# Fitting a nanobody to arsenate reductase

This largely helical site on bacterial arsenate reductase mixes greasy leucines and isoleucines with charged side chains. The chemical problem is to cover the greasy surface without leaving nearby charges deprived of both water and a partner. All structures and outcomes here are computed, not measured.

Target sequence: MSWKSEADTIKELSPKHILFLCVANSARSQMAEGIARKLAPKGTIISSAGSRPSKVNPHSVDVLQEIGIDISSHISKSVDSVDPQGVDIVITLCAEEVCPVFWGSAKLFHWGLPDPTSELDSFRAVRDELLKRLIYLFRK

Starting nanobody: QVQLQESGGGLVQAGGSLRLSCAVSGIDIGDYTLYWYRQAPGKQRELVAIITEDDFTIYADSAKGRFTISRDNTKNTVYLQMDNLKPEDTAVYYCNADSSYGDYWGQGTQVTVSS

Predicted complex (target, then binder):
């Protein structure tokens, strides 16, 4: 089953709060948060976190700015700091590592994407894949 | 069979304009998110513009303010109006249609902007 099938399931659930998870909360989940906030219906809460938070990667900020999305104020934060009771949907973005466990009643989906390398084009590739998926989820 | 065919490319002086068209057959573009990408020699393909099914648009910063994506569902055609062209806009331009029904690409049209 494809990520498109999972996106269709998420649409049917009409979620109020979607949480994106990866390990560091520096690239994949930060870009997903920024894109999703631009696309999601008003009133939908979008957040991200990581199992081993660090800092938002400057490349994440740069590649989103290239398409008019400003995440310069975003903060990398621990999944443990997220109140699970409000979260309806969790989308994990880890491809090659063990994804964080998130406690609560949220329905869990796995959109594994490669962790971008140090090259700016690698961040653009992840951004563009997230953009396609999140447009499908929120604008179809 | 689904076919996307780009046209309207060519050679143009810097500061000029071109209008690219992408004529589509075999699907109804009204059911698709529509994209323009470009690829310059030796570079990765890059996003230029998006128009969603509900007419939400996204532009790369390099295109914003100069390029306009649009569509005519009755002609089943996607457009990219390119104004104030610069030599760095030189590339092969591709249209793409994406939805739950499929992901389809054109073969591209060359745009060359001379100084």
């Amino acid at each position: 089953m494809s990520w498109k099938s999972e996106a269709d399931t998420i649409k049917e659930l009409s979620p109020k709060h979607i949480l994106f998870l990866c390990v560091a909360n520096s690239a994949r989940s930060q870009m997903a948060e920024g894109i999703a906030r631009k696309l999601a219906p008003k009133g939908t809460i979008i957040s991200s976190a990581g199992s081993r938070p660090s800092k938002v990667n400057p490349h994440s900020v740069d590649v989103l700015q290239e398409i008019g999305i400003d995440i310069s104020s975003h903060i990398s934060k621990s999944v443990d700091s997220v109140d699970p009771q409000g979260v309806d949907i969790v989308i994990t973005l880890c491809a090659e590592e063990v994804c964080p466990v998130f406690w609560g009643s949220a329905k869990l989906f796995h959109w594994g994407l490669p962790d971008p390398t140090s090259e700016l084009d690698s961040f653009r590739a992840v951004r563009d894949e997230l953009l396609k998926r999140l447009i499908y989820l929120f604008r179809k | 069979q689904v076919q996307l065919q780009e046209s309207g490319g060519g050679l143009v002086q810097a500061g000029g304009s071109l209008r690219l068209s992408c004529a589509v057959s075999g699907i109804d573009i009204g059911d698709y998110t529509l994209y323009w990408y470009r690829q310059a020699p030796g570079k990765q393909r890059e996003l230029v513009a998006i128009i969603t099914e509900d007419d939400f648009t996204i532009y790369a910063d390099s295109a914003k303010g100069r390029f306009t994506i649009s569509r005519d569902n009755t002609k089943n055609t996607v457009y990219l109006q390119m104004d104030n062209l610069k030599p760095e806009d030189t590339a092969v331009y591709y249209c793409n249609a994406d939805s739950s029904y499929g992901d389809y690409w054109g073969q591209g049209t060359q745009v060359t902007v001379s100084s």

Numbering runs sequentially along each chain, without an antibody scheme. Substitutions are in the binder, and each variant is built on and compared with the baseline, the best design so far.

## I58P

Ile58 in CDR2 grazes target Lys38, Leu39, Ile67, Leu131 and Ile135. Does I58P weaken or strengthen the association?

Result: It weakens the predicted association. Pro58 grazes only target Ile67, and binder Tyr35, Thr52 and Glu53 lose packing, although Asp54 gains a salt bridge to target Lys140. Proline probably covers this greasy patch poorly.

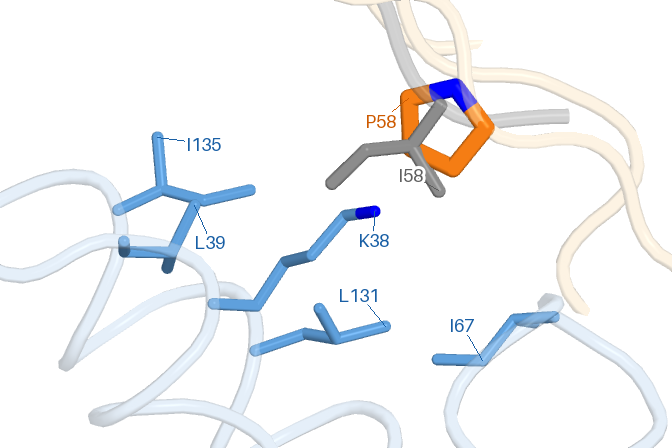
I58P, with the old side chain gray, the new one orange, and target Lys38, Leu39, Ile67, Leu131 and Ile135 blue. In every panel, a dashed line is a polar contact in that particular model; some don't hold up in repeat predictions, and the text doesn't count them.

## S99T

Ser99 in CDR3 makes a backbone hydrogen bond to target Lys4. What does S99T do to binding?

Result: It leaves predicted binding about unchanged and is not kept. The bond persists, as expected for a backbone contact. Elsewhere, gains such as binder Asp31 bonding to target Lys140 may offset losses, including binder Asp98's salt bridge to Lys4.

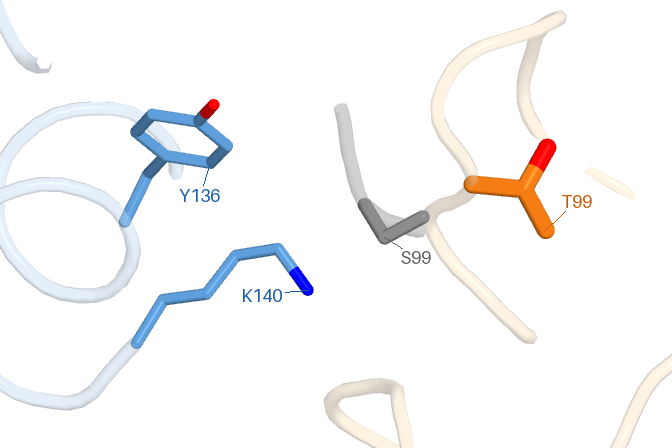
S99T with target Tyr136 and Lys140.

## L34A

Leu34 in CDR1 has no stable target contact. Does L34A reduce the binder's hold?

Result: No, the modelled hold is essentially unaffected, and the baseline stands. Ala34 makes no lasting contact either.

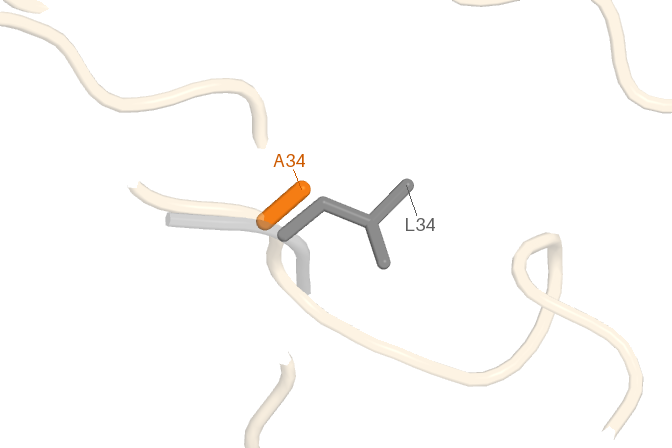
L34A, with no target residue near enough to show.

## F56M and S99T

Phe56 in CDR2 rests against target Lys38, Leu39 and Arg139, while Ser99 bonds to target Lys4. Do F56M and S99T leave the target bound more firmly?

Result: Yes, more firmly in the prediction, and both enter the baseline. Met56 packs against target Leu39 alone, and Thr99 keeps the backbone bond. Binder Ile58 now meets target Lys38, and binder Tyr35 meets target Ile135. Flexible methionine may let its neighbours settle, though it is not tested alone.

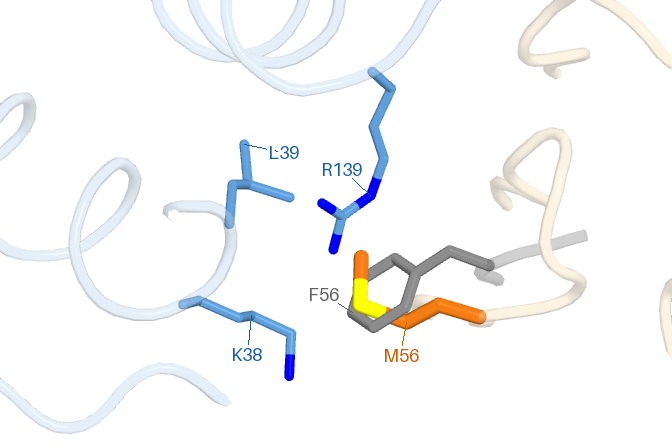
F56M with target Lys38, Leu39 and Arg139.

## Y32Q and N96Q

Tyr32 in CDR1 lies against target Lys140, and Asn96 in CDR3 hydrogen-bonds to target Lys132. Do Y32Q and N96Q weaken or strengthen the association?

Result: They weaken the computed association. Neither glutamine holds a contact, and binder Tyr35's packing and Asp54's salt bridge to target Arg139 disappear. Glutamine may be too long at 96, but losing the ring at 32 could also matter.

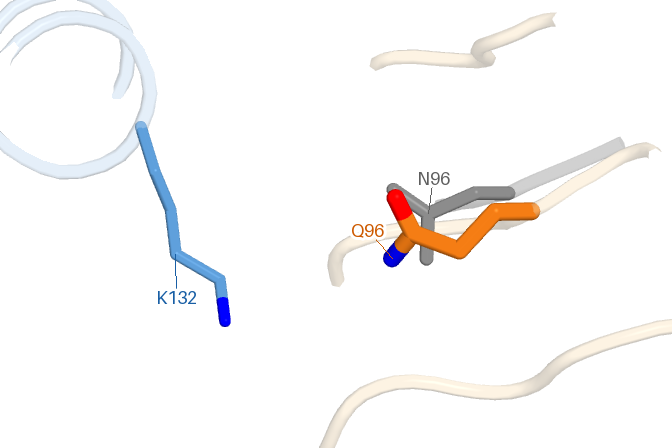
N96Q with target Lys132.

## L34A with Met56 and Thr99 present

Binder Leu34 still lacks a stable target contact. What does L34A do to binding on this baseline?

Result: It enhances predicted binding and is carried forward. Ala34 does not engage the target, so the contacts explain neither the gain nor its dependence on the background.

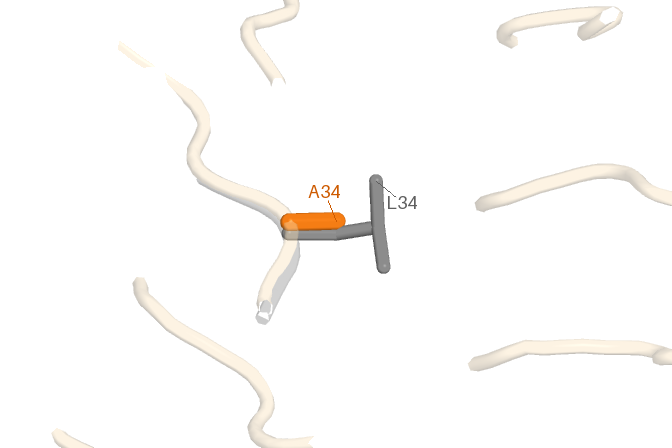
L34A, with no target residue in range.

## D98S

Asp98 in CDR3 forms a salt bridge with target Lys4 and packs against target Lys132. Does D98S reduce the hold?

Result: Yes, the predicted hold is reduced. Ser98 only brushes Lys4. A neutral side chain probably suits these two positive lysines less well than a carboxylate does.

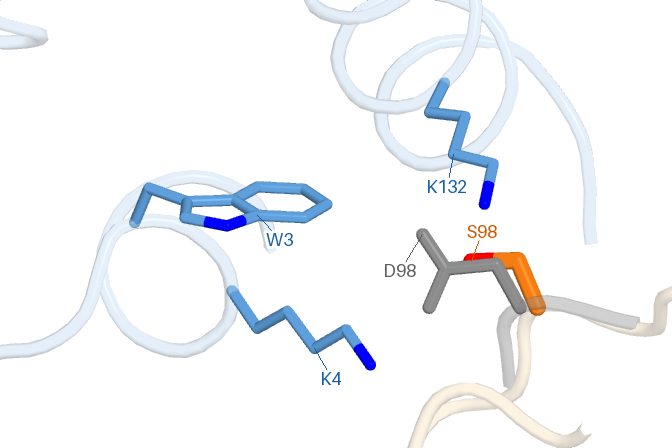
D98S with target Trp3, Lys4 and Lys132.

## D28E

Asp28 in CDR1 makes no persistent target contact. Does D28E leave the target bound more firmly?

Result: Yes, firmer binding is predicted, and D28E joins the baseline. Glu28 makes no persistent contact either, and binder Tyr35, Thr52 and Glu53 lose some packing, so the contacts leave the gain unexplained.

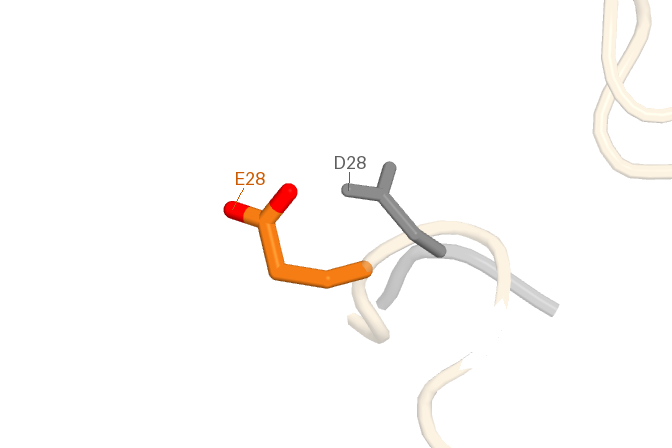
D28E, with no target residue nearby.

## M56V

Binder Met56 rests on target Leu39. Does M56V weaken or strengthen the association?

Result: It weakens the modelled association. Val56 has no stable contact, though binder Asp54 gains packing against target Lys140. Valine is probably too short to fill the space.

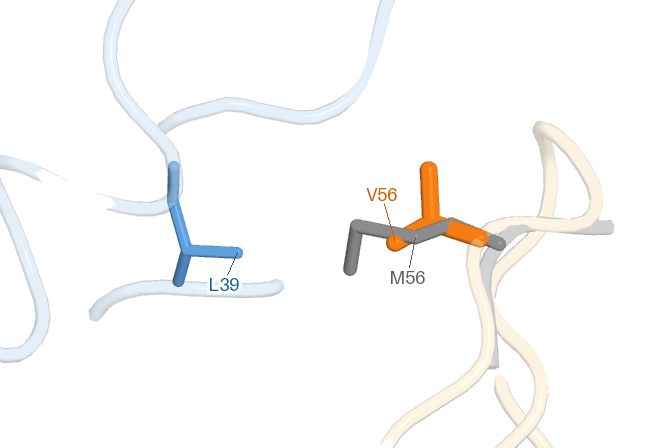
M56V with target Leu39.

## Y35D and I58V

Tyr35 in CDR1 packs against target Lys132, and binder Ile58 against target Lys38. What do Y35D and I58V do to binding?

Result: They severely impair predicted binding. No reliable pose emerges, so new contacts cannot be read. Both side chains shrink and one becomes charged, which may undermine packing.

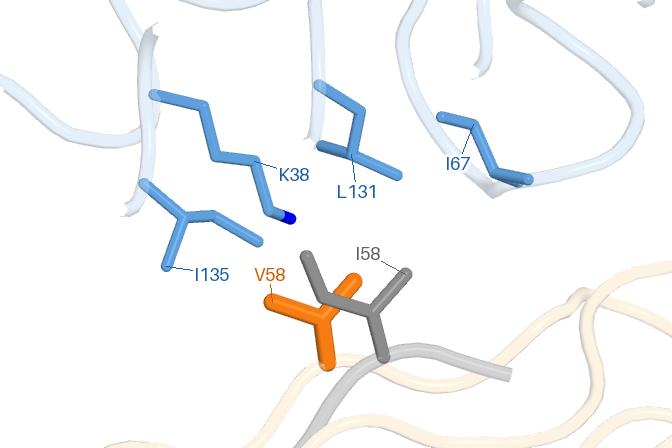
I58V with target Lys38, Ile67, Leu131 and Ile135.

## Y59I and T99Q

Tyr59 in CDR2 skims target Glu66 and Ile67, and binder Thr99 bonds to target Lys4. Do Y59I and T99Q reduce the hold?

Result: Yes, the computed hold is reduced. Those contacts survive and Gln99 adds packing against target Tyr136, while binder Met56 leaves target Leu39. The contacts do not settle which substitution is responsible.

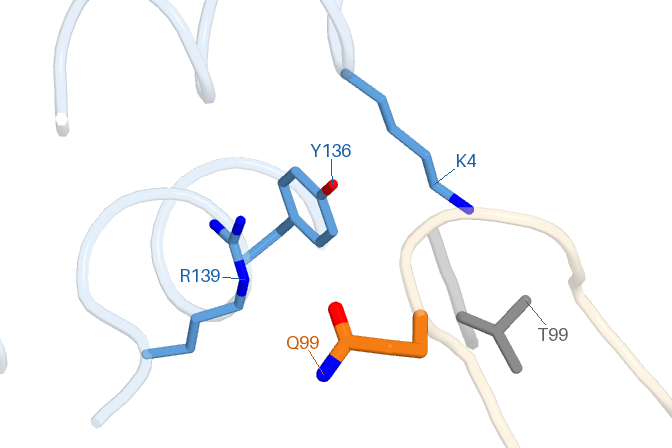
T99Q with target Lys4, Tyr136 and Arg139.

## E53Q and D98A

Glu53 in CDR2 brushes target Arg139, and binder Asp98 pairs with target Lys4. Do E53Q and D98A leave the target bound more firmly?

Result: No, far less firmly in the prediction. Gln53 packs against Arg139 and Ala98 against target Lys132, but the Lys4 salt bridge goes, and binder Tyr35 and Asn96 release Lys132. Removing two negative charges beside a positive surface is the likely cost.

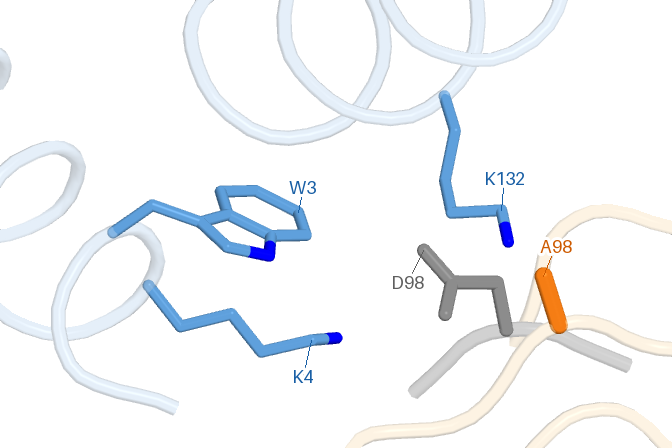
D98A with target Trp3, Lys4 and Lys132.

## T33R and Y35N

In CDR1, Thr33 sits against target Ile135 and Tyr35 against target Lys132. Do T33R and Y35N weaken or strengthen the association?

Result: They greatly weaken the predicted association, leaving no dependable pose. Arginine may crowd Ile135 and repel nearby lysines, while asparagine lacks tyrosine's broad ring. Either could be responsible.

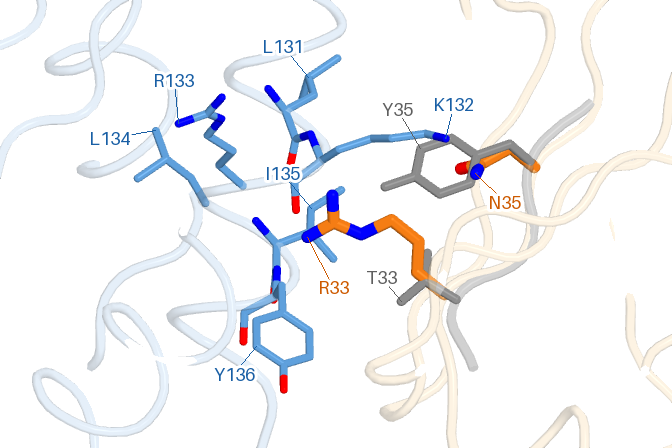
T33R and Y35N laid onto the earlier pose, with target Leu131 through Tyr136.

## M56W

Binder Met56 contacts target Leu39. What does M56W do to binding?

Result: It sharply impairs modelled binding. Trp56 covers target Lys38 and Leu39, but binder Ile58 loses Lys38 and binder Ile50 loses target Leu131. The bulky ring seems to gain contact at its neighbours' expense.

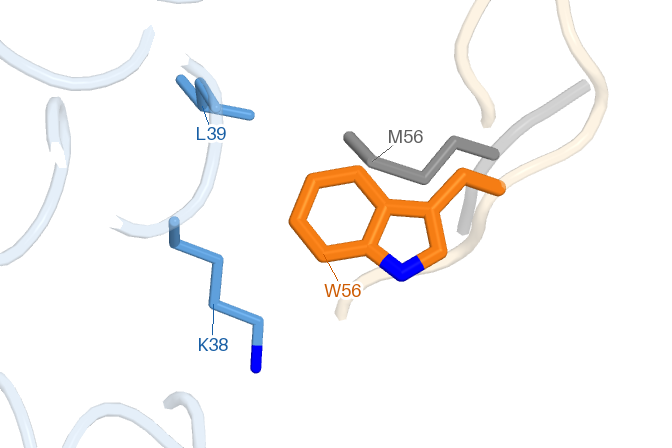
M56W with target Lys38 and Leu39.

## E53D and T99S

Binder Glu53 lightly touches target Arg139, and Thr99 bonds to target Lys4. Do E53D and T99S reduce the hold?

Result: Yes, the predicted hold is much reduced. Yet Asp53 packs against target Lys140, Ser99 keeps the backbone bond, and binder Asp54 gains a salt bridge to Arg139. These contacts do not account for the loss.

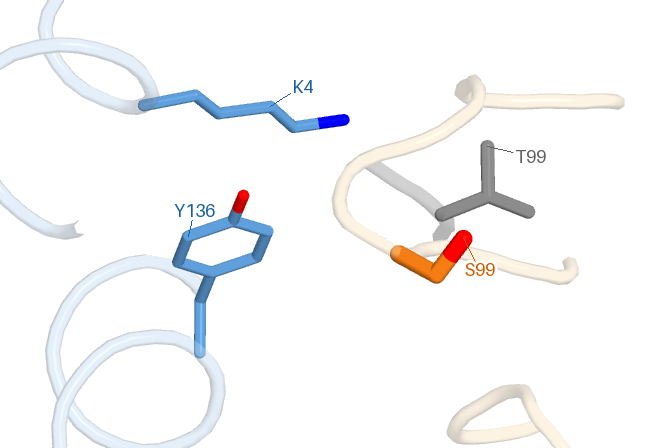
T99S with target Lys4 and Tyr136.

## G102T

Gly102 in CDR3 grazes target Lys4. Does G102T leave the target bound more firmly?

Result: No, computed binding is far less firm. Thr102 still grazes Lys4, while binder Ser100 loses target Tyr136. The loop may need a backbone shape that glycine adopts more easily.

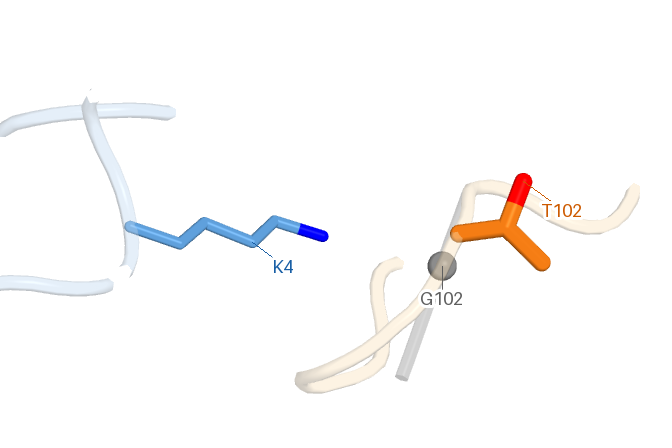
G102T with target Lys4.

## Y59T

Binder Tyr59 skims target Glu66 and Ile67. Does Y59T weaken or strengthen the association?

Result: It does neither appreciably in the prediction and is not kept. Thr59 retains the light contacts, suggesting the ring is dispensable. Binder Ile58 gains target Ile67, perhaps offsetting Met56's loss of target Leu39.

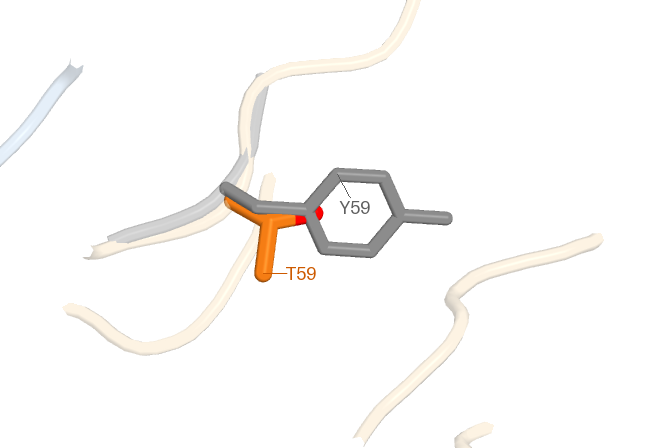
Y59T, with no target residue drawn.

## M56F and Y101E

Binder Met56 rests on target Leu39, while Tyr101 in CDR3 has no lasting contact. What do M56F and Y101E do to binding?

Result: They greatly impair predicted binding. Phe56 spans target Lys38, Leu39 and Arg139, and Glu101 finds no partner. Binder Ile58 loses Lys38, and binder Ser100 loses target Tyr136. Aromatic crowding at 56 is again plausible, but Y101E may contribute.

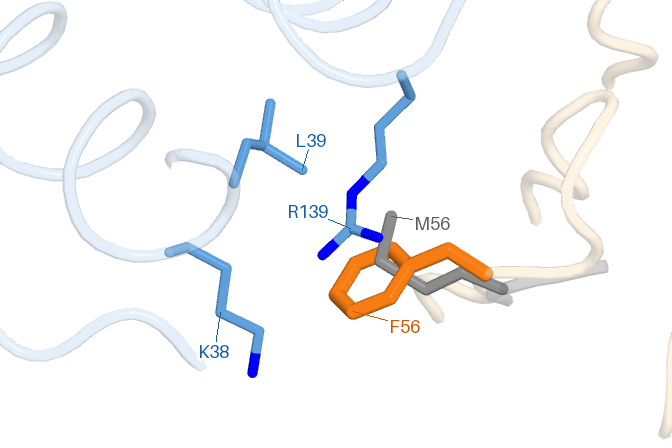
M56F with target Lys38, Leu39 and Arg139.

## What this target wants

The best design carries D28E, L34A, F56M and S99T. It is predicted to bind far better than the starting nanobody, with a confidently modelled interface.

Final sequence: QVQLQESGGGLVQAGGSLRLSCAVSGIEIGDYTAYWYRQAPGKQRELVAIITEDDMTIYADSAKGRFTISRDNTKNTVYLQMDNLKPEDTAVYYCNADTSYGDYWGQGTQVTVSS

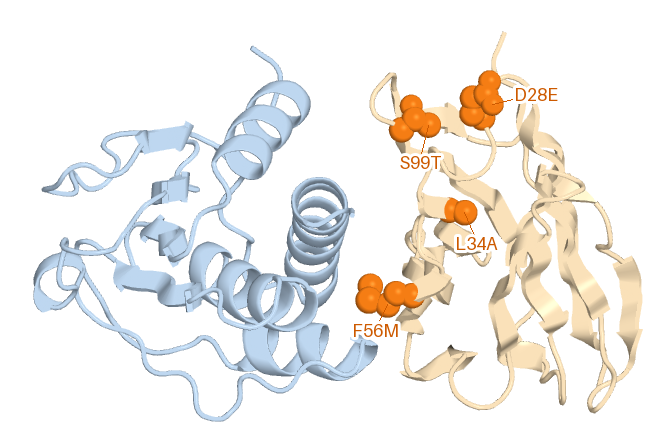
The final complex, with the target pale blue, the binder pale orange and the substituted side chains as orange spheres.

The predictions favor uncharged packing against the helices: binder Thr33 and Ile50 on target Ile135, Ile50 also on target Leu131, Ile58 on target Lys38, and a long, flexible Met56 on target Leu39.

They also favor acidic and polar partners for the target's lysines. Target Lys132 meets binder Tyr35, Asn96 and Asp103, target Lys4 meets binder Asp98 and the Thr99 backbone, and target Lys140 meets binder Asp54. In the framework, Gln44 contacts target Asp121 and Asp61 contacts target Glu66. Binder Glu28 and Ala34 help in this background without stable contacts.

In the binder, the predictions argue against valine or large aromatics at 56, proline at 58, loss of charge at 98 and threonine in place of Gly102. On evidence from paired substitutions only, they also favor retaining Thr33, Tyr35, Glu53 and Asn96.